User: The target is a MarR family transcriptional regulator from Streptomycetaceae: MSSTTPILLNSQIIGRAHYAARALLDRELDRTGTTFHQSMALNATAAEGGVAETSRIVELLTSTLKISADTAHATVAELLAAELIEPLEPLAGQGPRVALTEAGRAVQGRLASVATDFGPRVYGGIPEEDLAVAGRVLTEVIARANAAYEQTADRY

The starting nanobody is: QVQLVESGGGSAQPGGSLRLSCAVSGSNFIGLEMGWFRQAPGKQRELVARINSENGKPNYADSVKGRFTISRDNGWNTVYLQSNSLKPEDSAVYYCNVLVIEGFFFILERYWGQGTQVTVSS

Where do they meet?

Model: The modelled site is mostly helical. It includes a hydrophobic patch around target A21, L25 and F118, a stretch from F36 to A44, and polar residues such as E48, R56, S63 and N146. Numbering is sequential along each chain, not by an antibody scheme. Structures and outcomes alike are computed rather than measured, each effect resting on how a prediction model rates the interface.

User: What does L32->N + E54->S + R110->T do to the binder?

Model: L32 grazes target T64, E54 rests on target S63 and hydrogen-bonds to N146, and R110 forms a salt bridge with target E48. The mutant comes out behind in the prediction. N32 and S54 make only faint contact, while T110 bonds to the backbone of target A47. Losing the salt bridge and the N146 bond may explain the drop.

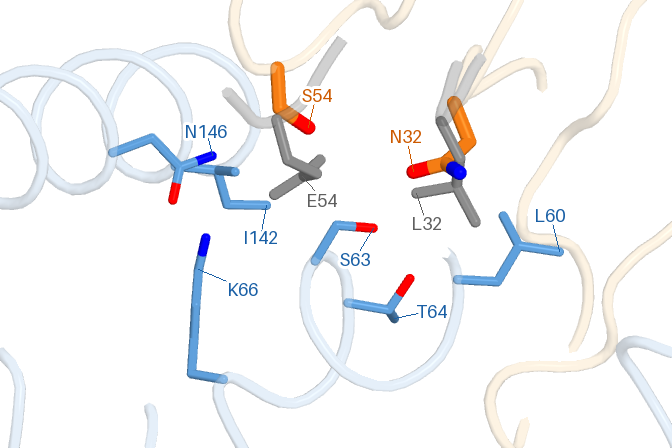
E54->S and L32->N, with old side chains gray, new ones orange, and target residues including S63, T64 and N146 blue. These views use one predicted model apiece and draw its polar contacts as dashes; the text goes by what most predictions agree on, which may be fewer bonds.

User: And E33->Y + F104->W + L108->F?

Model: E33 pairs with target R56, F104 lies against target G119 and Y123, and L108 against target N43 and A44. This set is predicted to weaken binding. Y33 bonds to target E59, W104 spreads across the hydrophobic patch, and F108 adds target M40 and T64. The extra packing may not repay the lost salt bridge.

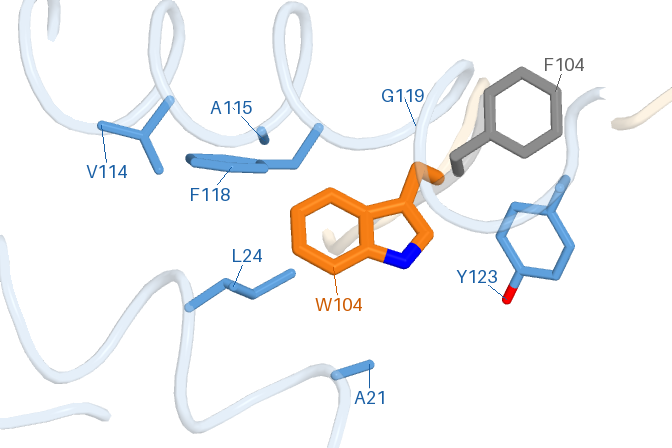
F104->W among target A21, L24, F118 and Y123.

User: What about E33->P + I107->T?

Model: E33 has its salt bridge to target R56, and I107 only brushes target T116. The pair is predicted to be very harmful. No reliable pose emerges, but proline removes the charge and could distort the backbone.

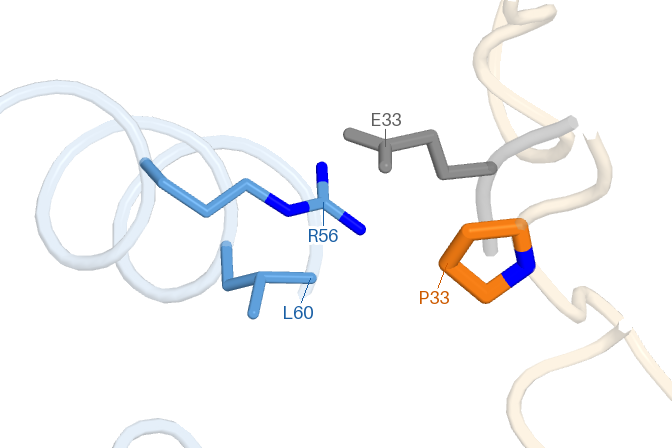
E33->P beside target R56 and L60.

User: How does N52->D + F104->I + F105->L fare?

Model: N52 hydrogen-bonds to target S63, F104 meets target G119 and Y123, and F105 covers target A21, R22 and L25. The prediction puts this mutant behind. D52 sits near the like-charged target E59, I104 moves to target A115 and F118, and L105 just skims target M40. The smaller side chains probably fill the patch less well.

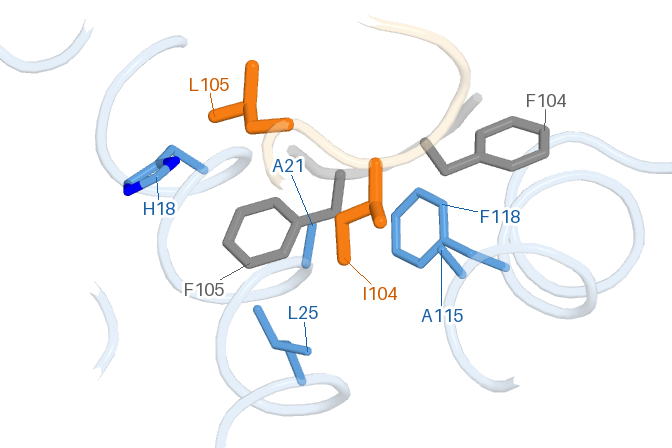
F105->L and F104->I near target A21, L25 and F118, with the old binder overlaid on the new pose.

User: What happens with E54->D + F106->G?

Model: E54 contacts target S63 and N146, while F106 rests on target F36 and M40 and bonds through its backbone to N43. The replacements are predicted to be harmless, without a gain, so the start remains the working design. D54 hardly reaches target N146 and G106 has no steady partner. The pose shifts, and binder L108 picks up a backbone bond to target N43, which may compensate.

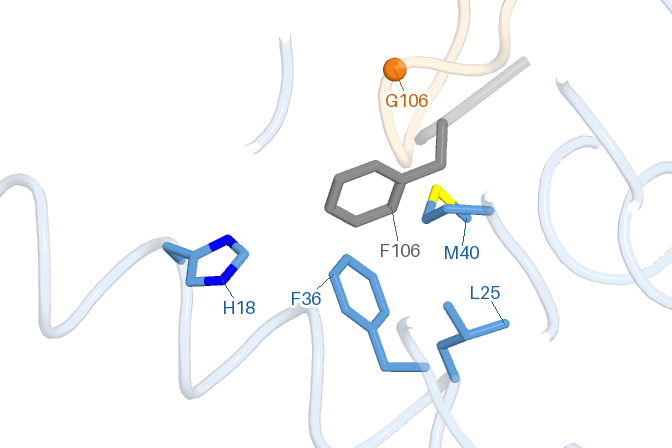
F106->G with target H18, L25, F36 and M40.

User: And E33->H + R50->Y + L108->N?

Model: E33 and R50 form salt bridges with target R56 and E59, respectively, and L108 sits on target N43 and A44. Binding is predicted to weaken sharply. The new contacts are uncertain, though giving up two charge pairs and a hydrophobic contact is a plausible cause.

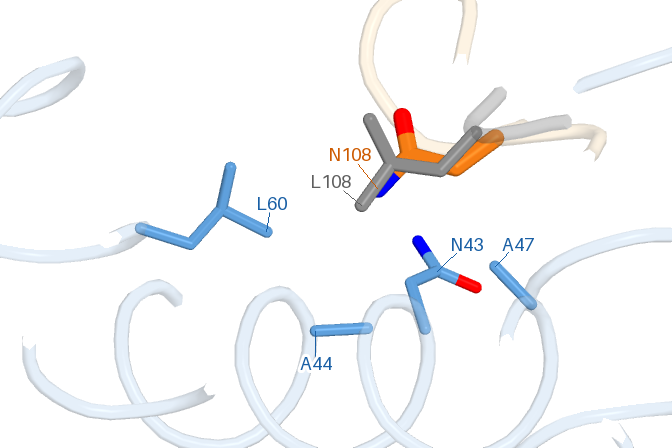
L108->N near target N43, A44, A47 and L60.

User: What does E54->K + L108->A do?

Model: E54 touches target S63 and N146, and L108 touches target N43 and A44. This mutant falls far behind in the prediction and cannot be placed with confidence. The charge reversal, the shortened hydrophobic side chain or both could be responsible.

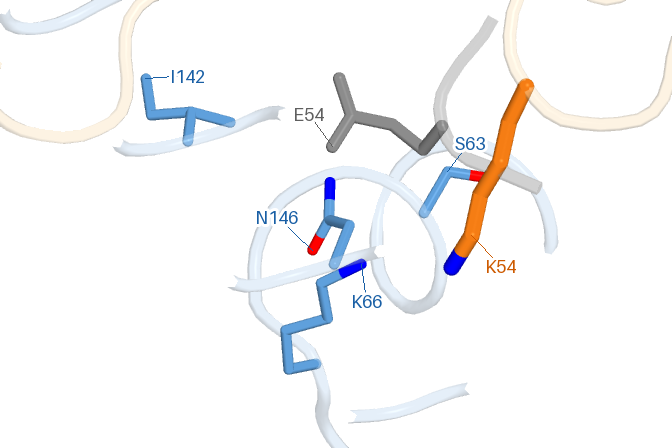
E54->K beside target S63, K66, I142 and N146.

User: How about L32->I + N52->R + L99->Q?

Model: L32 brushes target T64, N52 bonds to target S63, and L99 leans on target L60. The combination is predicted to be strongly harmful. Without a dependable pose, crowding by arginine and a polar glutamine facing target L60 are only possible explanations.

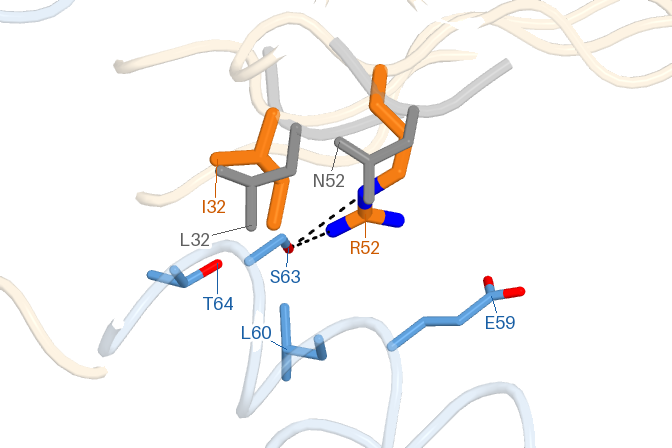
N52->R and L32->I with target E59, L60, S63 and T64.

User: And E33->Q + N55->K?

Model: E33 pairs with target R56, and N55 lies against target E150. Predicted binding is much weaker, and the pose is unresolved. Glutamine keeps glutamate's shape without its charge, which suggests the salt bridge matters, although K55 may contribute.

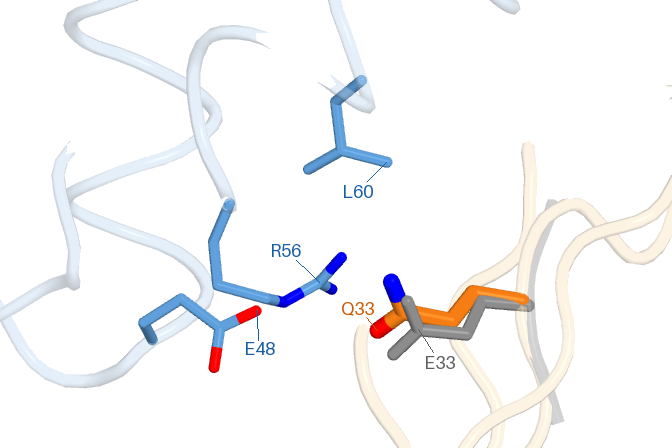
E33->Q near target E48, R56 and L60, with the mutant overlaid on the earlier design's pose.

User: What comes of R50->K + L108->R?

Model: R50 rests against target R56 and pairs with E59, while L108 covers target N43 and A44. The mutant comes out far behind in the prediction, with no trustworthy placement. Arginine at 108 probably brings charge to a spot suited to a hydrophobic group.

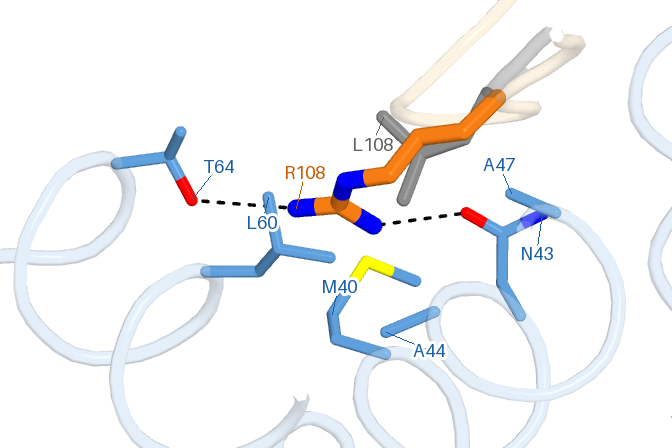
L108->R among target M40, N43, A44 and L60.

User: What about I101->F + L108->M?

Model: I101 has no steady contact, and L108 sits on target N43 and A44. The pair is predicted to strengthen binding and gives the new working design. F101 reaches target M40, and M108 keeps leucine's partners while adding target L60. Better hydrophobic fit is the likely reason, though neither replacement is tested alone.

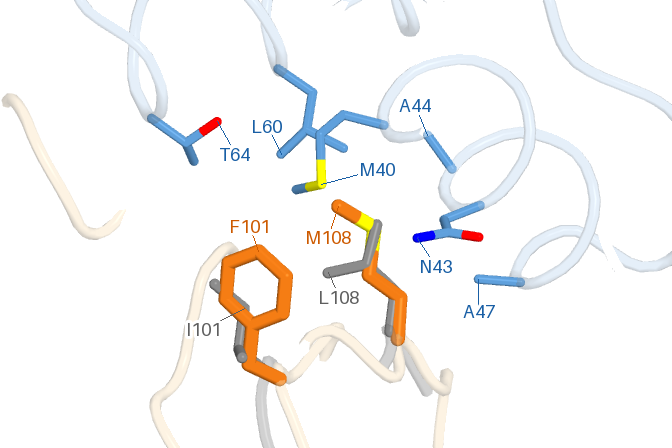
L108->M and I101->F with target M40, N43, A44 and L60.

User: On that design, what does R50->Y + N52->S + R110->H do?

Model: R50 lies against target R56, N52 bonds to target S63, and R110 pairs with target E48. These replacements are predicted to be harmful. Y50 and H110 hydrogen-bond to target E59 and E48, respectively, while S52 only grazes target S63. The new bonds may be worth less than those they displace.

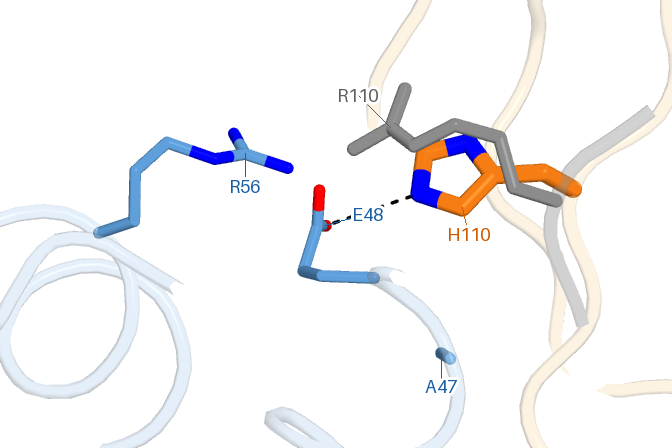
R110->H beside target A47, E48 and R56.

User: And N55->I + F101->G?

Model: Here N55 just brushes target S63, and F101 rests on target M40. The prediction is about level, so the working design stays. I55 skims target K66 and E150, and G101 loses contact. The ring at 101 therefore seems dispensable, at least alongside I55.

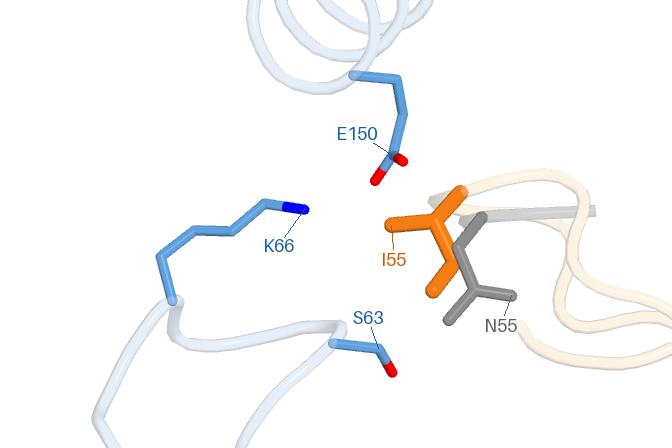
N55->I near target S63, K66 and E150.

User: How does E33->W + F101->L fare?

Model: E33 holds the salt bridge to target R56, and F101 touches target M40. A large loss of binding is predicted. W33 lies across target R56, E59 and L60, while L101 has no steady partner. Since glycine at 101 is tolerated in the previous mutant, losing E33 is the likelier cause.

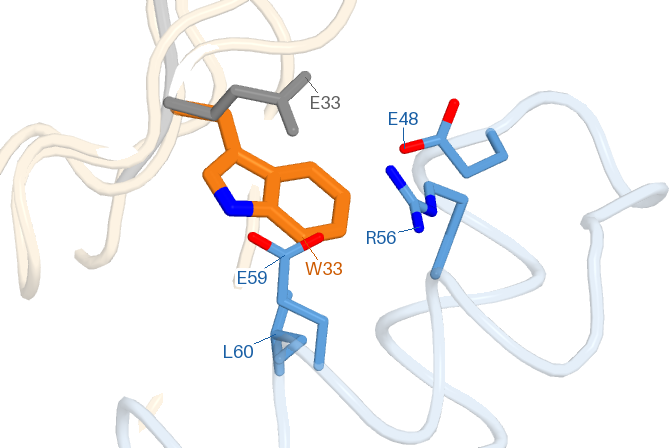
E33->W among target E48, R56, E59 and L60.

User: What happens with I30->L + E54->N + P58->L?

Model: I30 and P58 make no lasting contact, and E54 rests on target S63. The set is predicted to be harmless, but brings no gain and is not kept. L30 meets target T139, L58 stays off the interface, and N54 hydrogen-bonds to target T64, N146 and the S63 backbone. The contacts do not explain the lack of benefit.

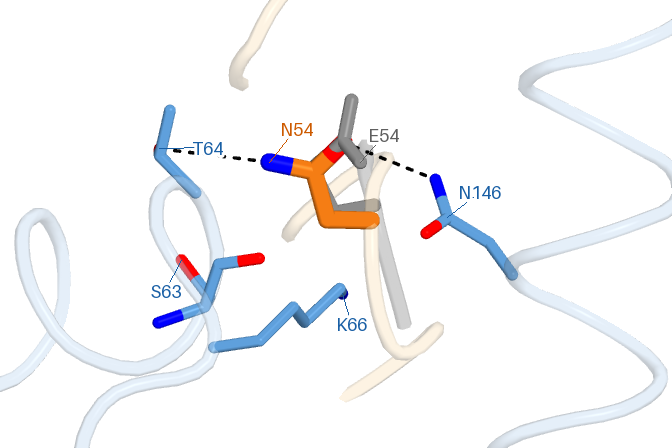
E54->N with target S63, T64, K66 and N146.

User: And E54->Y + F106->V?

Model: E54 leans on target S63, while F106 touches target F36 and bonds through its backbone to N43. The prediction leaves this mutant far behind. The pose shifts, with Y54 on target T64 and I142, and V106 on target L25, L111 and A115. As glycine at 106 is tolerated earlier, tyrosine's bulk or valine's branching may matter more than the missing ring.

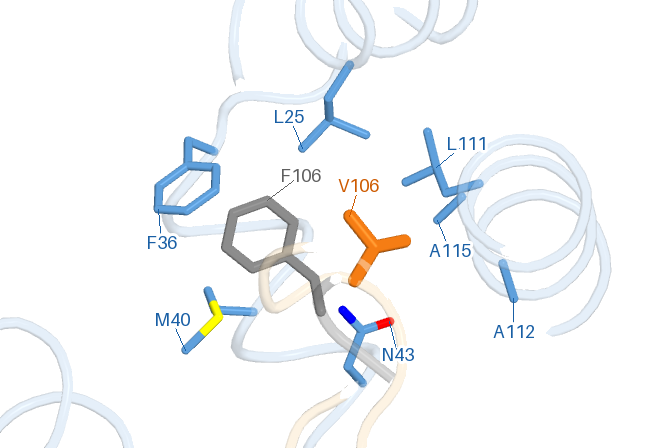
F106->V among target L25, F36, L111 and A115.

User: What about N52->D + N59->D + L99->F?

Model: N52 bonds to target S63, binder N59 has no steady contact, and L99 touches target L60. Predicted binding is about unchanged, and the working design stands. Neither aspartate engages the target, while F99 spans target A44, A47, E48 and L60. Its wider packing may offset the lost hydrogen bond.

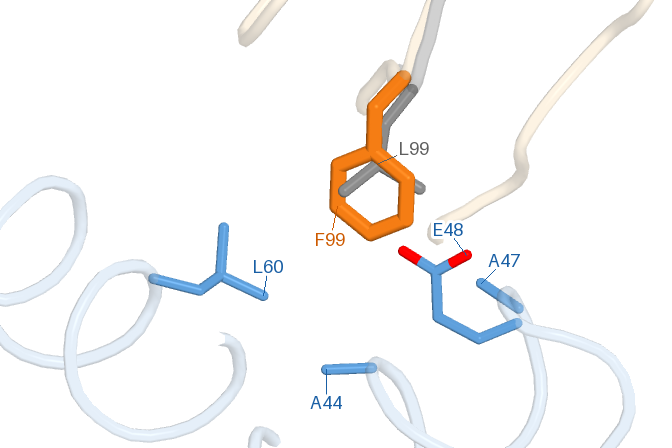
L99->F beside target A44, A47, E48 and L60.

User: What does E54->N + P58->L + E109->Y do?

Model: E54 rests on target S63, P58 has no steady partner, and E109 grazes target A47. This mutant comes out ahead in the prediction and becomes the working design. N54 again bonds to target S63, T64 and N146, L58 makes no lasting contact, and Y109 only brushes target A47. N54 and L58 give no gain when combined with L30, so adding Y109 or keeping I30 seems to matter, for reasons the contacts leave unclear.

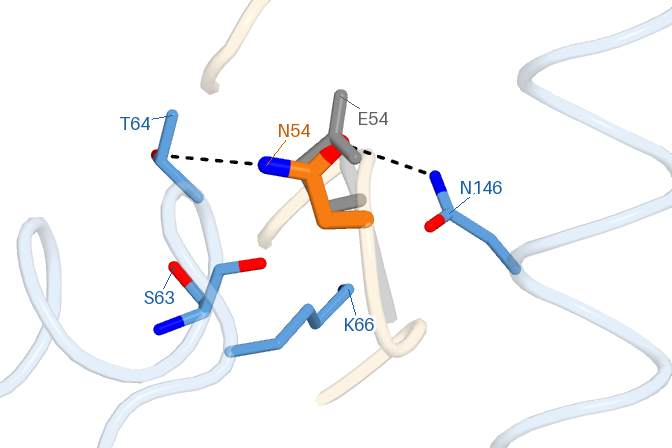
E54->N near target S63, T64, K66 and N146.

User: Which design is best overall, and what does this target want?

Model: The best carries E54->N + P58->L + I101->F + L108->M + E109->Y. It comes out far ahead of the start in the prediction, with a confidently modelled interface.

Its sequence is: QVQLVESGGGSAQPGGSLRLSCAVSGSNFIGLEMGWFRQAPGKQRELVARINSNNGKLNYADSVKGRFTISRDNGWNTVYLQSNSLKPEDSAVYYCNVLVFEGFFFIMYRYWGQGTQVTVSS

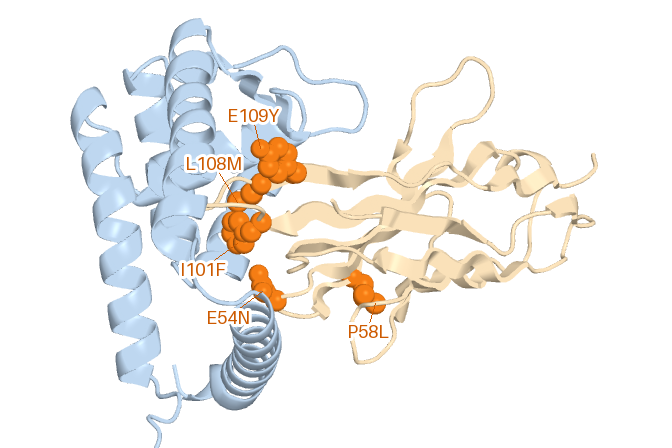
The final complex, with the target pale blue, the binder pale orange, and side chains that differ from the start as orange spheres.

The predictions favor a hydrophobic CDR3 loop. Binder F104 and F105 cover the patch around target L24, A115 and F118, while F101 and F106 meet target M40 but appear less essential. Position 108 suits a flexible hydrophobic side chain such as methionine against target M40, N43 and A44, and position 99 accepts leucine or phenylalanine against target L60.

Around that core, they favor binder E33 paired with target R56, binder R110 paired with target E48, and asparagines at 52 and 54 bonding around target S63. They disfavor replacing E33, putting small, polar or charged residues at 108, and placing lysine or tyrosine at 54. Every mutant that replaces binder R50 also falls behind. Because the replacements come in groups, each of these preferences is an inference.